The target is an NAD(P)H-dependent oxidoreductase from Cyanophyceae, and the sequence used here may represent just one domain of it. Its binding site consists of a β-strand, the helices around it and several loops. The binder is a 79-residue minibinder. All structures and effects below are computed predictions, and none has been checked by experiment.

Target sequence: MVHILQIDTSPRLEHSHSRMLAREFVEKWSNYHPETQIIHRDLGLNPVPYIDATWVKAKFTPPDQYTPELAETIALSDELIDEFLAAERYVISTSMYNFSIPAVLKSYIDRIVRPRRTFAVDIKGFKGFLAEAKMRIQELATDW

Starting binder: MKSVKVKSIDEVVKEFEELEEIAKSKIKDSKSYIIEVDGEIHFILKIYDKKDNVYAELSLIYNPEKKTKKIIVLFFSLD

In silico complex, binder last:
């Protein structure tokens, strides 16, 4: 069983070129692997809440000391982390606003980076992409 | 990110060729290359769709010591 996590970010939905190309790519990739399961995380339609004081407190509170409020915000993070870690392949469609990643993608990353669940190694691909994309955007701006 | 076991580098090469075929069916302006970083072999395809202003990068990362792979495909637009 092949699991693809497809993460879409653009708020332009059906008008987004990155979404359209990612969708067509995933469809064709699935044809090569008919056993593929696609898990879709649409951050444009269903953004992850920004981190807040409750999140910071929960992130550093031992689980046996959770209040219901802390447990609830941690449960959201656990769902995202389980989904992220379970995938075998990743397709991410995103846009750049003001030479940075969208806030919704940053909020997602903030919720999946946690002590005892994930480390920088688990998200190294995202960090590598951000550095490469920044360089490619600078090259595109220069070439034109 | 989950590492997936593979039998050999031949399996990795075949899968990268599949990814190239898929990506190039729509977008013709591309560059591909192979590099080694920290003992891992990176198969990289970069695509720029100037018409729609979309940059794409496919990375297949093979660890020959562990015989594992990781695949990340990123679509990035300036819109």
């Amino acid at each position: 069983m092949v699991h693809i996590l497809q993460i879409d970010t653009s708020p332009r939905l059906e008008h987004s070129h990155s979404r359209m190309l990612a969708r067509e790519f995933v469809e064709k990739w699935s044809n090569y692997h008919p056993e593929t399961q696609i898990i879709h995380r649409d951050l444009g339609l269903n953004p992850v809440p920004y981190i807040d004081a409750t999140w910071v407190k929960a992130k550093f509170t031992p689980p046996d000391q959770y209040t219901p409020e802390l447990a609830e915000t941690i449960a959201l993070s656990d769902e995202l982390i389980d989904e992220f870690l379970a995938a075998e392949r990743y397709v991410i469609s995103t846009s750049m606003y003001n030479f940075s990643i969208p806030a919704v993608l940053k909020s997602y990353i903030d919720r999946i980076v946690r002590p005892r669940r994930t480390f920088a190694v688990d998200i190294k691909g995202f960090k590598g992409f951000l550095a490469e994309a920044k360089m490619r955007i600078q090259e595109l701006a220069t070439d034109w | 990110m989950k590492s997936v076991k593979v039998k050999s580098i031949d399996e990795v090469v075949k899968e990268f060729e599949e990814l190239e075929e898929i990506a190039k069916s729509k977008i013709k302006d591309s560059k591909s290359y192979i590099i080694e970083v920290d003992g891992e072999i990176h198969f990289i395809l970069k695509i720029y769709d100037k018409k729609d202003n979309v940059y794409a990068e496919l990375s297949l990362i093979y660890n020959p010591e562990k015989k594992t792979k990781k695949i990340i495909v990123l679509f990035f637009s300036l819109d």

In the starting design, the binder's fourth strand pairs with the target's strand through backbone hydrogen bonds to Tyr90, Ile92 and Thr94. The binder's first helix lies against the target's Phe25, Trp29 and Tyr32, while its middle strands reach toward the target helix carrying Glu132 and Arg136. Each mutant is made from, and compared with, the best design so far.

## Mutant 1

I27Q/V73E is predicted to impair binding severely and yields no reliable pose. The binder's Val73, on the fourth strand, normally nestles against the target's Phe25, Trp29 and Val91, whereas loop residue Ile27 only grazes the target's Leu21. Burying a carboxylate among nonpolar groups is costly, which makes Glu73 the likelier cause. The starting design is kept.

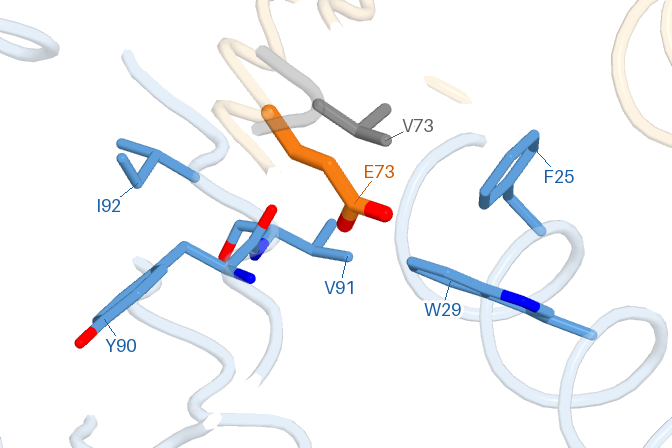
V73E, laid onto the earlier design's pose near the target's Phe25, Trp29 and Val91, with the old side chain gray, the new one orange and target residues blue. Each close-up shows one of several predicted models, with close polar atoms joined by dashes; a bond that most other predictions lack is treated as absent in the text.

## Mutant 2

L74R/F76Y is predicted to be highly damaging and is dropped. No dependable pose emerges. In the starting design, the binder's Leu74 meets the target's Ile92 and Phe129, and Phe76 lies between the target's Thr94 to Met96 and its Ala133 and Ile137. A charge and an added hydroxyl could each disturb this largely nonpolar packing.

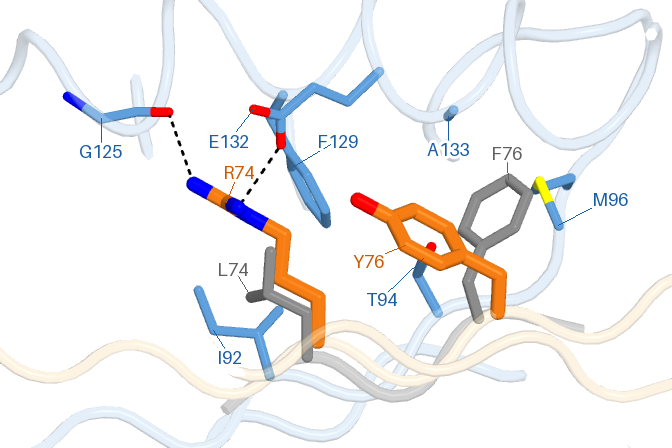
L74R and F76Y among the target's Ile92, Thr94, Met96, Phe129 and Ala133.

## Mutant 3

A23S/I72A is also predicted to impair binding greatly, leaving the pose uncertain, and is discarded. The binder's Ala23, in the first helix, just brushes the target's Phe25, and Ile72 rests on the target's Tyr90 and Gly125. Alanine at 72 offers less packing surface and serine adds polarity to the helix, but their effects cannot be separated.

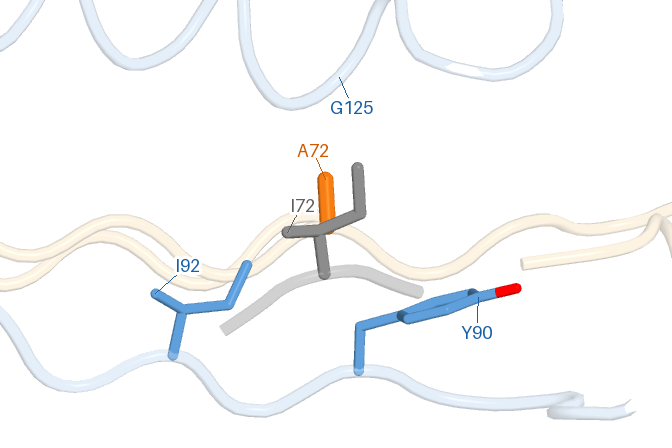
I72A, laid onto the earlier design's pose beside the target's Tyr90, Ile92 and Gly125.

## Mutant 4

For V4R/D49L/V73S, the predicted damage is large, and the mutant is set aside without a trustworthy pose. The binder's Val4 originally touches the target's Glu88, and Asp49 hardly reaches the target's Leu21. Serine at 73 would leave the target's Phe25, Trp29 and Val91 poorly covered, so the two failures at this position suggest a need for nonpolar bulk.

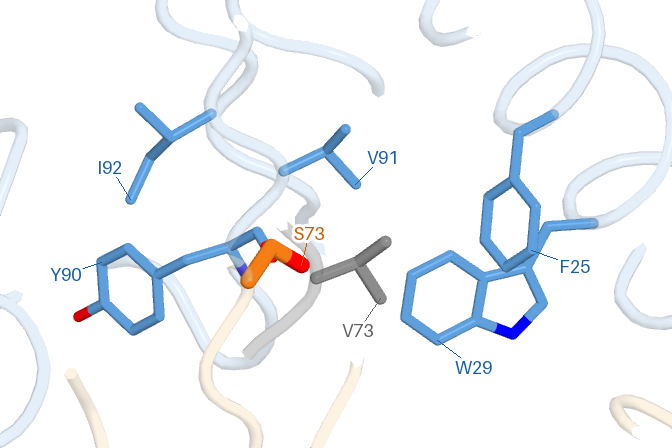
V73S, superimposed on the earlier design's pose near the target's Phe25, Trp29 and Val91.

## Mutant 5

E15R/L74Y is predicted to impair binding drastically and cannot be placed with confidence. The binder's Glu15, in the first helix, forms a salt bridge with the target's Arg89, which an arginine would presumably repel. Tyrosine may also fit poorly where Leu74 meets the target's Ile92 and Phe129. The starting design remains the best so far.

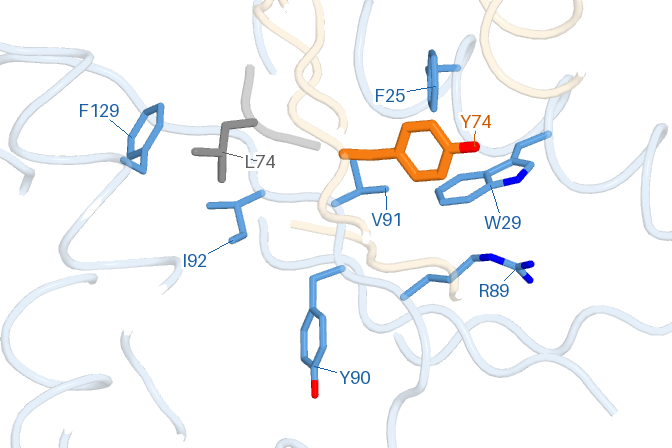
L74Y, laid onto the earlier design's pose near the target's Ile92 and Phe129.

## Mutant 6

K26L/I72L is predicted to improve binding and becomes the best design so far. In the binder's first helix, position 26 exchanges a salt bridge with the target's Glu24 for packing against Glu24, Phe25 and Lys28. The binder's Leu72 keeps the target's Tyr90 and reaches Ile92 and Phe129 in place of Gly125. The wider nonpolar contact plausibly outweighs the salt bridge and a lost hydrogen bond from the binder's Ser25 to the target's Lys28.

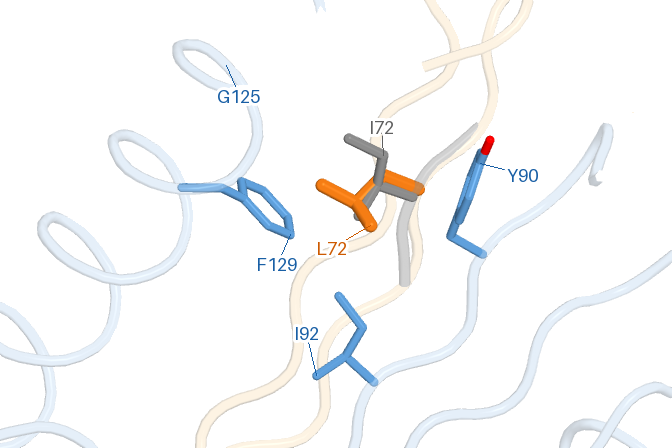
I72L beside the target's Tyr90, Ile92, Gly125 and Phe129.

## Mutant 7

M1N/Y55M/L74Y is predicted to be damaging and is not kept. The binder's Asn1 loses methionine's packing on the target's Tyr90 and its backbone bond to Asp122. On the third strand, Met55 fails to hold the target's Arg136 as tyrosine does. The binder's Tyr74 retains the target's Ile92 but loses Phe129 and Ala133, so a larger side chain here makes less contact. Any of these losses could contribute.

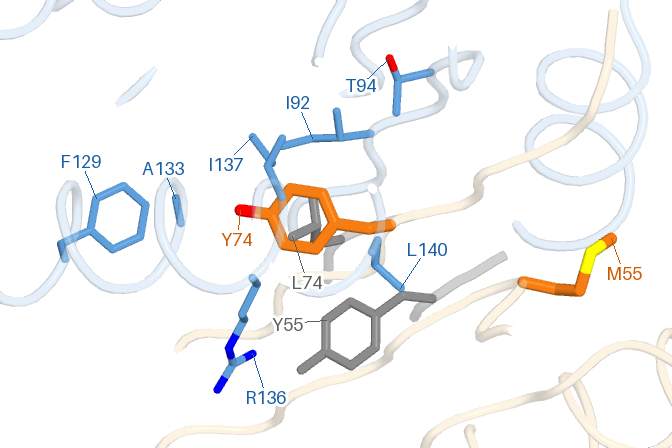
L74Y and Y55M with the target's Ile92, Phe129, Ala133 and Arg136.

## Mutant 8

E57M/V73I is predicted to be advantageous, and both mutations are carried forward. The binder's Glu57, on the third strand, sits close to the like charge of the target's Glu132, whereas neutral methionine packs against that residue. Ile73 keeps valine's contacts with the target's Phe25, Trp29 and Val91, along with the strand pairing. Relief of repulsion and slightly fuller packing are both reasonable explanations.

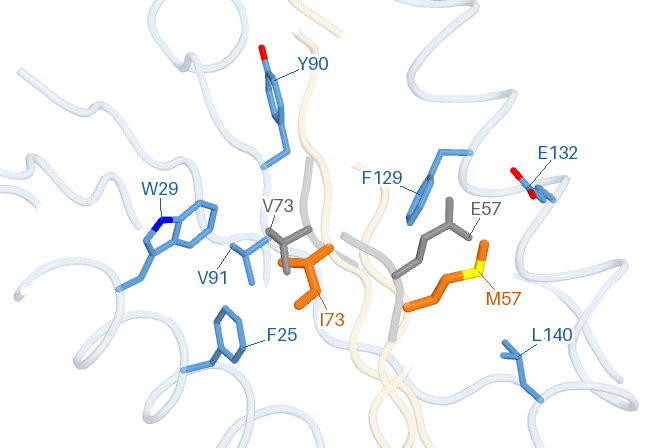
V73I and E57M with the target's Phe25, Trp29, Val91 and Glu132.

## Mutant 9

I71T/L78F is predicted to improve binding and is adopted. The binder's Thr71, still a β-branched residue suited to a strand, keeps its contact with the target's Arg89 and its backbone bond to Tyr90. It gives up the target's Trp29, which the binder's Glu15 now touches. Just past the strand, Phe78 holds the target's Ile137 and trades Met96 for Ala141. These exchanges do not clearly explain the gain.

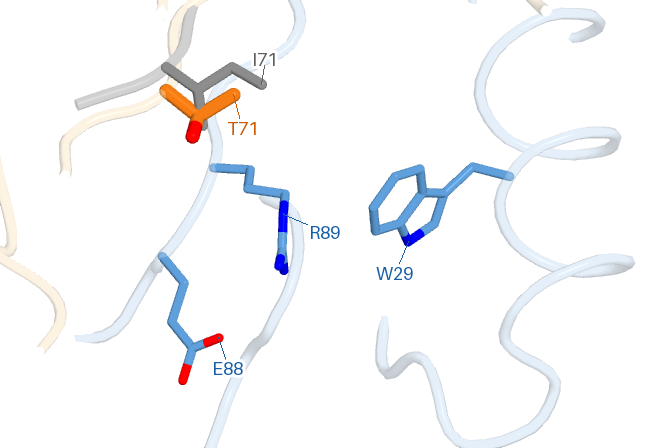
I71T near the target's Trp29, Glu88 and Arg89.

## Mutant 10

A steep loss of binding is predicted for I22V/E36K/F75L, which is rejected. The binder's shorter Val22 no longer reaches the target's Trp29. On the fourth strand, Leu75 keeps the target's Leu21, Ala22 and Phe25 but loses Val91. Binder position 36 has no stable contact before or after. The smaller side chains probably leave the hydrophobic interface underfilled.

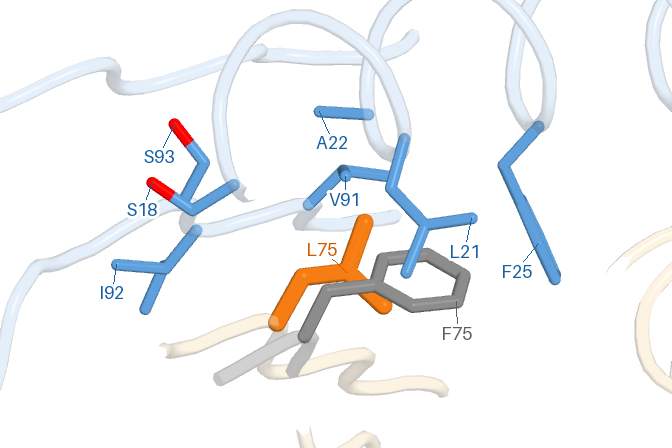
F75L among the target's Leu21, Ala22, Phe25 and Val91.

## Mutant 11

L19I/S59V is predicted to impair binding, so neither mutation is retained. The binder's Ile19 still meets the target's Phe25 and Trp29, and Val59 touches the target's Phe129 just as serine does. These contacts do not account for the result. Isoleucine's β-branch may suit the helix less well, and the binder's first two residues also lose some packing.

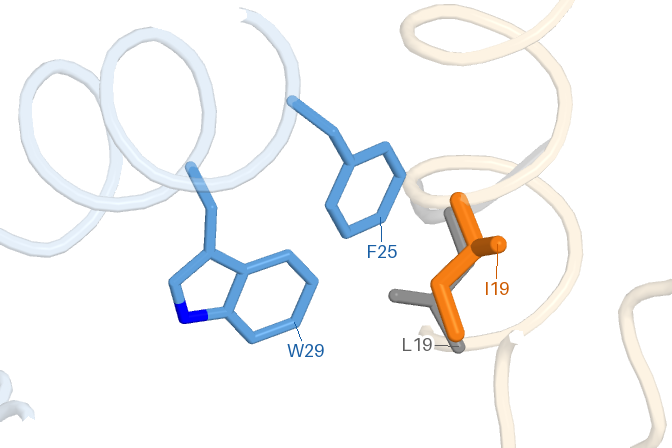
L19I against the target's Phe25 and Trp29.

## Mutant 12

A23G/K46E is predicted to be advantageous and becomes the best design so far. On the binder's second strand, Lys46 pairs with the target's Glu132, while Glu46 instead packs and forms a salt bridge with the target's Arg136. The binder's Met57 now reaches that arginine too, and Gly23 gives up only a marginal contact with the target's Phe25. The new charge pairing is the likelier source of the gain, though it is not tested alone.

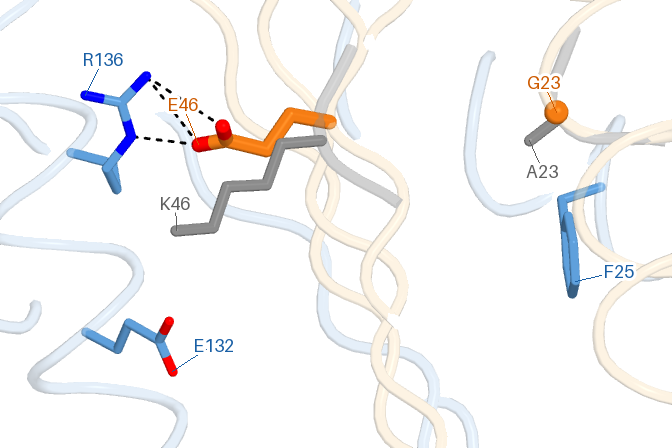
K46E and A23G with the target's Phe25, Glu132 and Arg136.

## Mutant 13

Y55D/F75I is predicted to be very damaging and is abandoned. The binder's Asp55 loses tyrosine's hold on the target's Ile137 and Leu140, nonpolar partners ill suited to a charge. The binder's Ile75 preserves the strand pairing but moves off the target's Phe25 and Val91 toward Ser18 and Ser93. Since leucine also loses Val91, phenylalanine's ring seems better able to span this pocket.

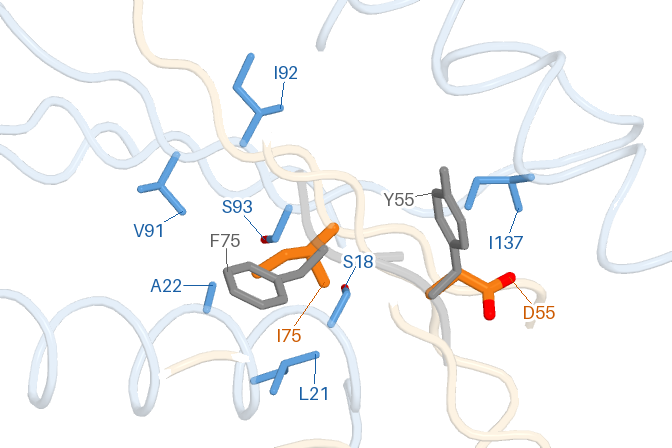
F75I and Y55D with the target's Ser18, Leu21, Val91, Ser93 and Ile137.

## Mutant 14

Y55A/L72F is predicted to be tolerated, with no clear change, and is not adopted. The binder's Ala55 keeps the target's Ile137 but loses Leu140, while Phe72 adds the target's Tyr90 to leucine's current partners, Phe126 and Phe129. Either tyrosine is dispensable at 55, or the extra aromatic packing offsets its loss.

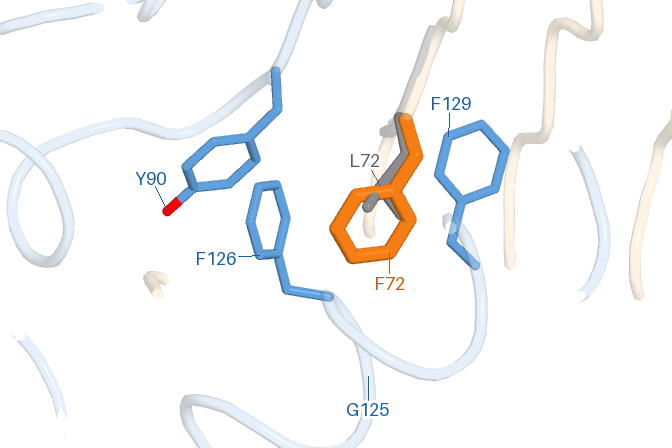
L72F among the target's Tyr90, Phe126 and Phe129.

## Mutant 15

I27L/L72N leaves predicted binding essentially unchanged, and the best design so far stands. The binder's Leu27 touches the target's Leu21 as isoleucine does. The binder's Asn72 retains the target's Phe129 but loses Phe126. Tolerance of a polar amide suggests that position 72 does not strictly need a hydrophobic side chain.

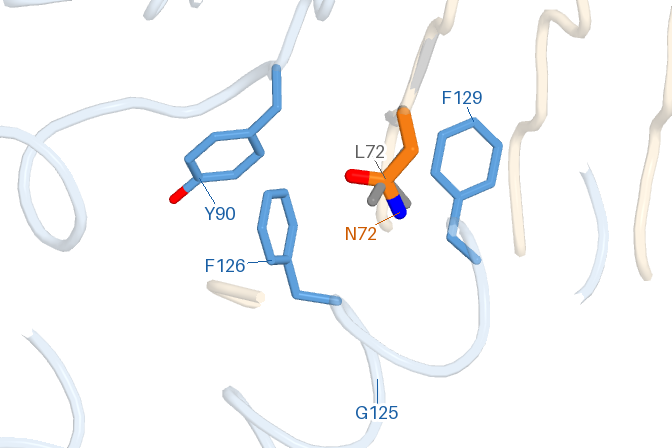
L72N near the target's Phe126 and Phe129.

## Mutant 16

M1I/I73T is predicted to impair binding sharply and is discarded. The binder's Ile1 still contacts the target's Tyr90 but loses Phe84, Phe126 and the backbone bond to Asp122, perhaps for lack of methionine's flexible reach. The binder's Thr73 maintains the strand pairing and touches the target's Val91, yet loses Phe25. Again a polar residue at 73 accompanies a large decline, although both mutations may contribute.

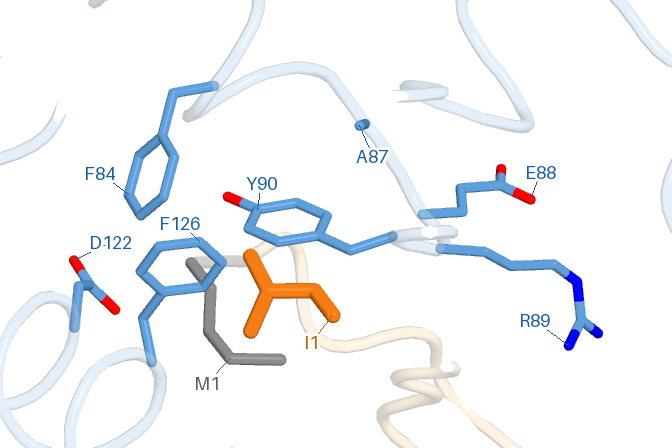
M1I near the target's Phe84, Tyr90, Asp122 and Phe126.

## Mutant 17

L26Q/I27E/L72A is predicted to be damaging and is not carried forward. The binder's polar Gln26 and Glu27 lose steady contact with the target helix running through Leu21, Glu24, Phe25 and Lys28. The binder's Ala72 keeps the target's Phe129 and exchanges Phe126 for Tyr90. The pose shifts, bringing the binder's Ile9 onto that helix, which suggests that the removed nonpolar side chains help set the binder's orientation.

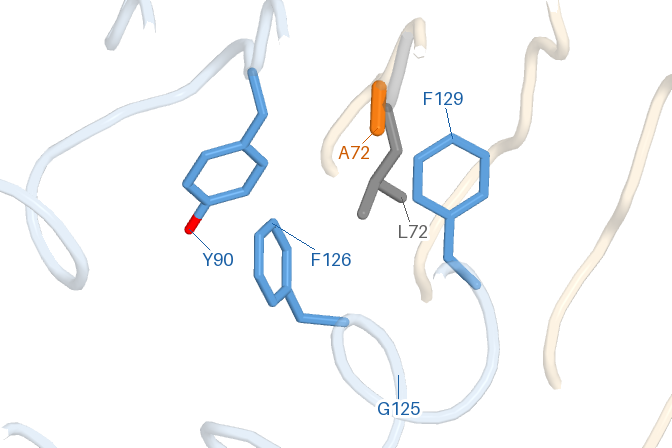
L72A with the target's Tyr90, Phe126 and Phe129.

## Mutant 18

With E18T/L19R, binding is predicted to be impaired, and both mutations are dropped. In the binder's first helix, Thr18 replaces a hydrogen bond to the target's His33 with packing on Trp29 and Tyr32. The binder's Arg19 keeps the target's Trp29 but loses Phe25. Together with the isoleucine result, this hints that position 19 favors leucine's shape as well as its nonpolar character.

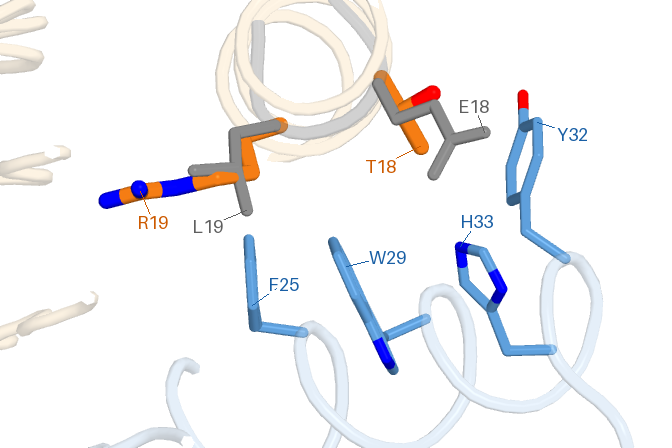
E18T and L19R beside the target's Phe25, Trp29, Tyr32 and His33.

## Mutant 19

V37K/N53G/F76H is predicted to improve binding and is adopted. The binder's His76 keeps phenylalanine's contacts with the target's Thr94, Ser95 and Ile137, exchanges Tyr97 for Met96, and hydrogen-bonds to the Met96 backbone. The binder's Gly53 largely withdraws from the target's Trp144, and position 37 stays off the interface. A compact ring that can both pack and hydrogen-bond plausibly suits this spot, though the other two mutations may share the credit.

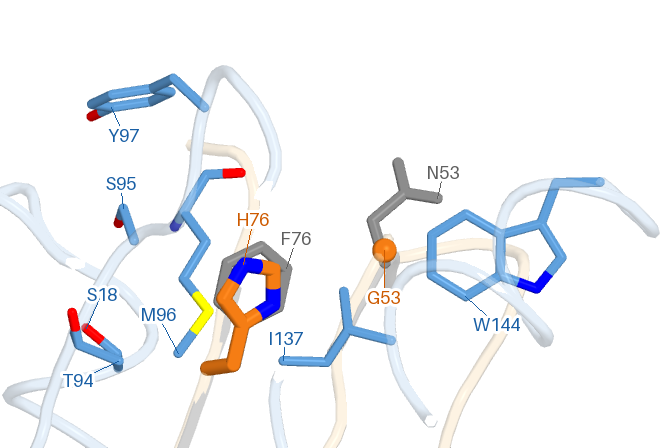
F76H and N53G with the target's Thr94, Ser95, Met96, Ile137 and Trp144.

## What the target wants

Mutant 19 is the best design overall. It carries A23G/K26L/V37K/K46E/N53G/E57M/I71T/I72L/V73I/F76H/L78F, has a confidently modelled interface and is predicted to bind far better than the starting design.

Final binder: MKSVKVKSIDEVVKEFEELEEIGKSLIKDSKSYIIEKDGEIHFILEIYDKKDGVYAMLSLIYNPEKKTKKTLILFHSFD

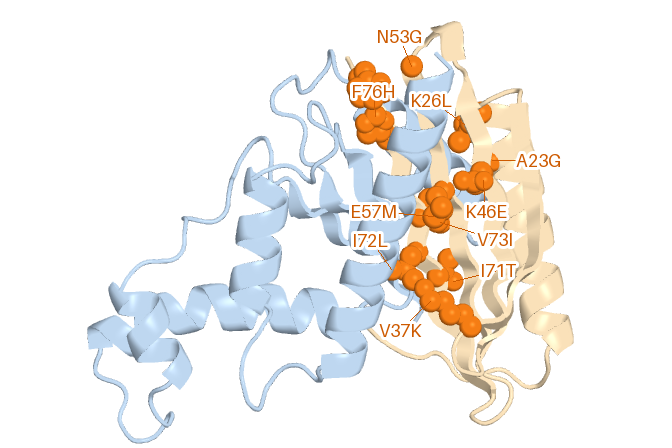
The whole final complex, with the target pale blue, the binder pale orange and side chains that differ from the start as orange spheres.

Because every mutant combines mutations, preferences at single positions are inferences. The predictions favor a binder strand paired with the target's Tyr90 to Thr94, with well-fitted side chains on both faces. Toward the target's Phe25 and Val91, they favor isoleucine or valine at binder position 73 and phenylalanine at 75. On the other face they favor leucine at 74, against the target's Phe129 and Ala133, and histidine at 76, within reach of the Met96 backbone. Position 72 accepts leucine, phenylalanine or asparagine, although both mutants with alanine there fare poorly.

Around this strand, the predictions favor the binder's Leu19, Ile22 and Leu26 against the target helix bearing Phe25, and Met1 reaching the target's Phe84 and Tyr90. They also favor complementary charges, with the binder's Glu15 facing the target's Arg89 and Glu46 facing Arg136, and a neutral Met57 beside the target's Glu132. The changes to avoid are polar residues at binder position 73, arginine or tyrosine at 74, aliphatic replacements at 75, and charges at 19, 27 or 55, where the binder meets nonpolar target surface.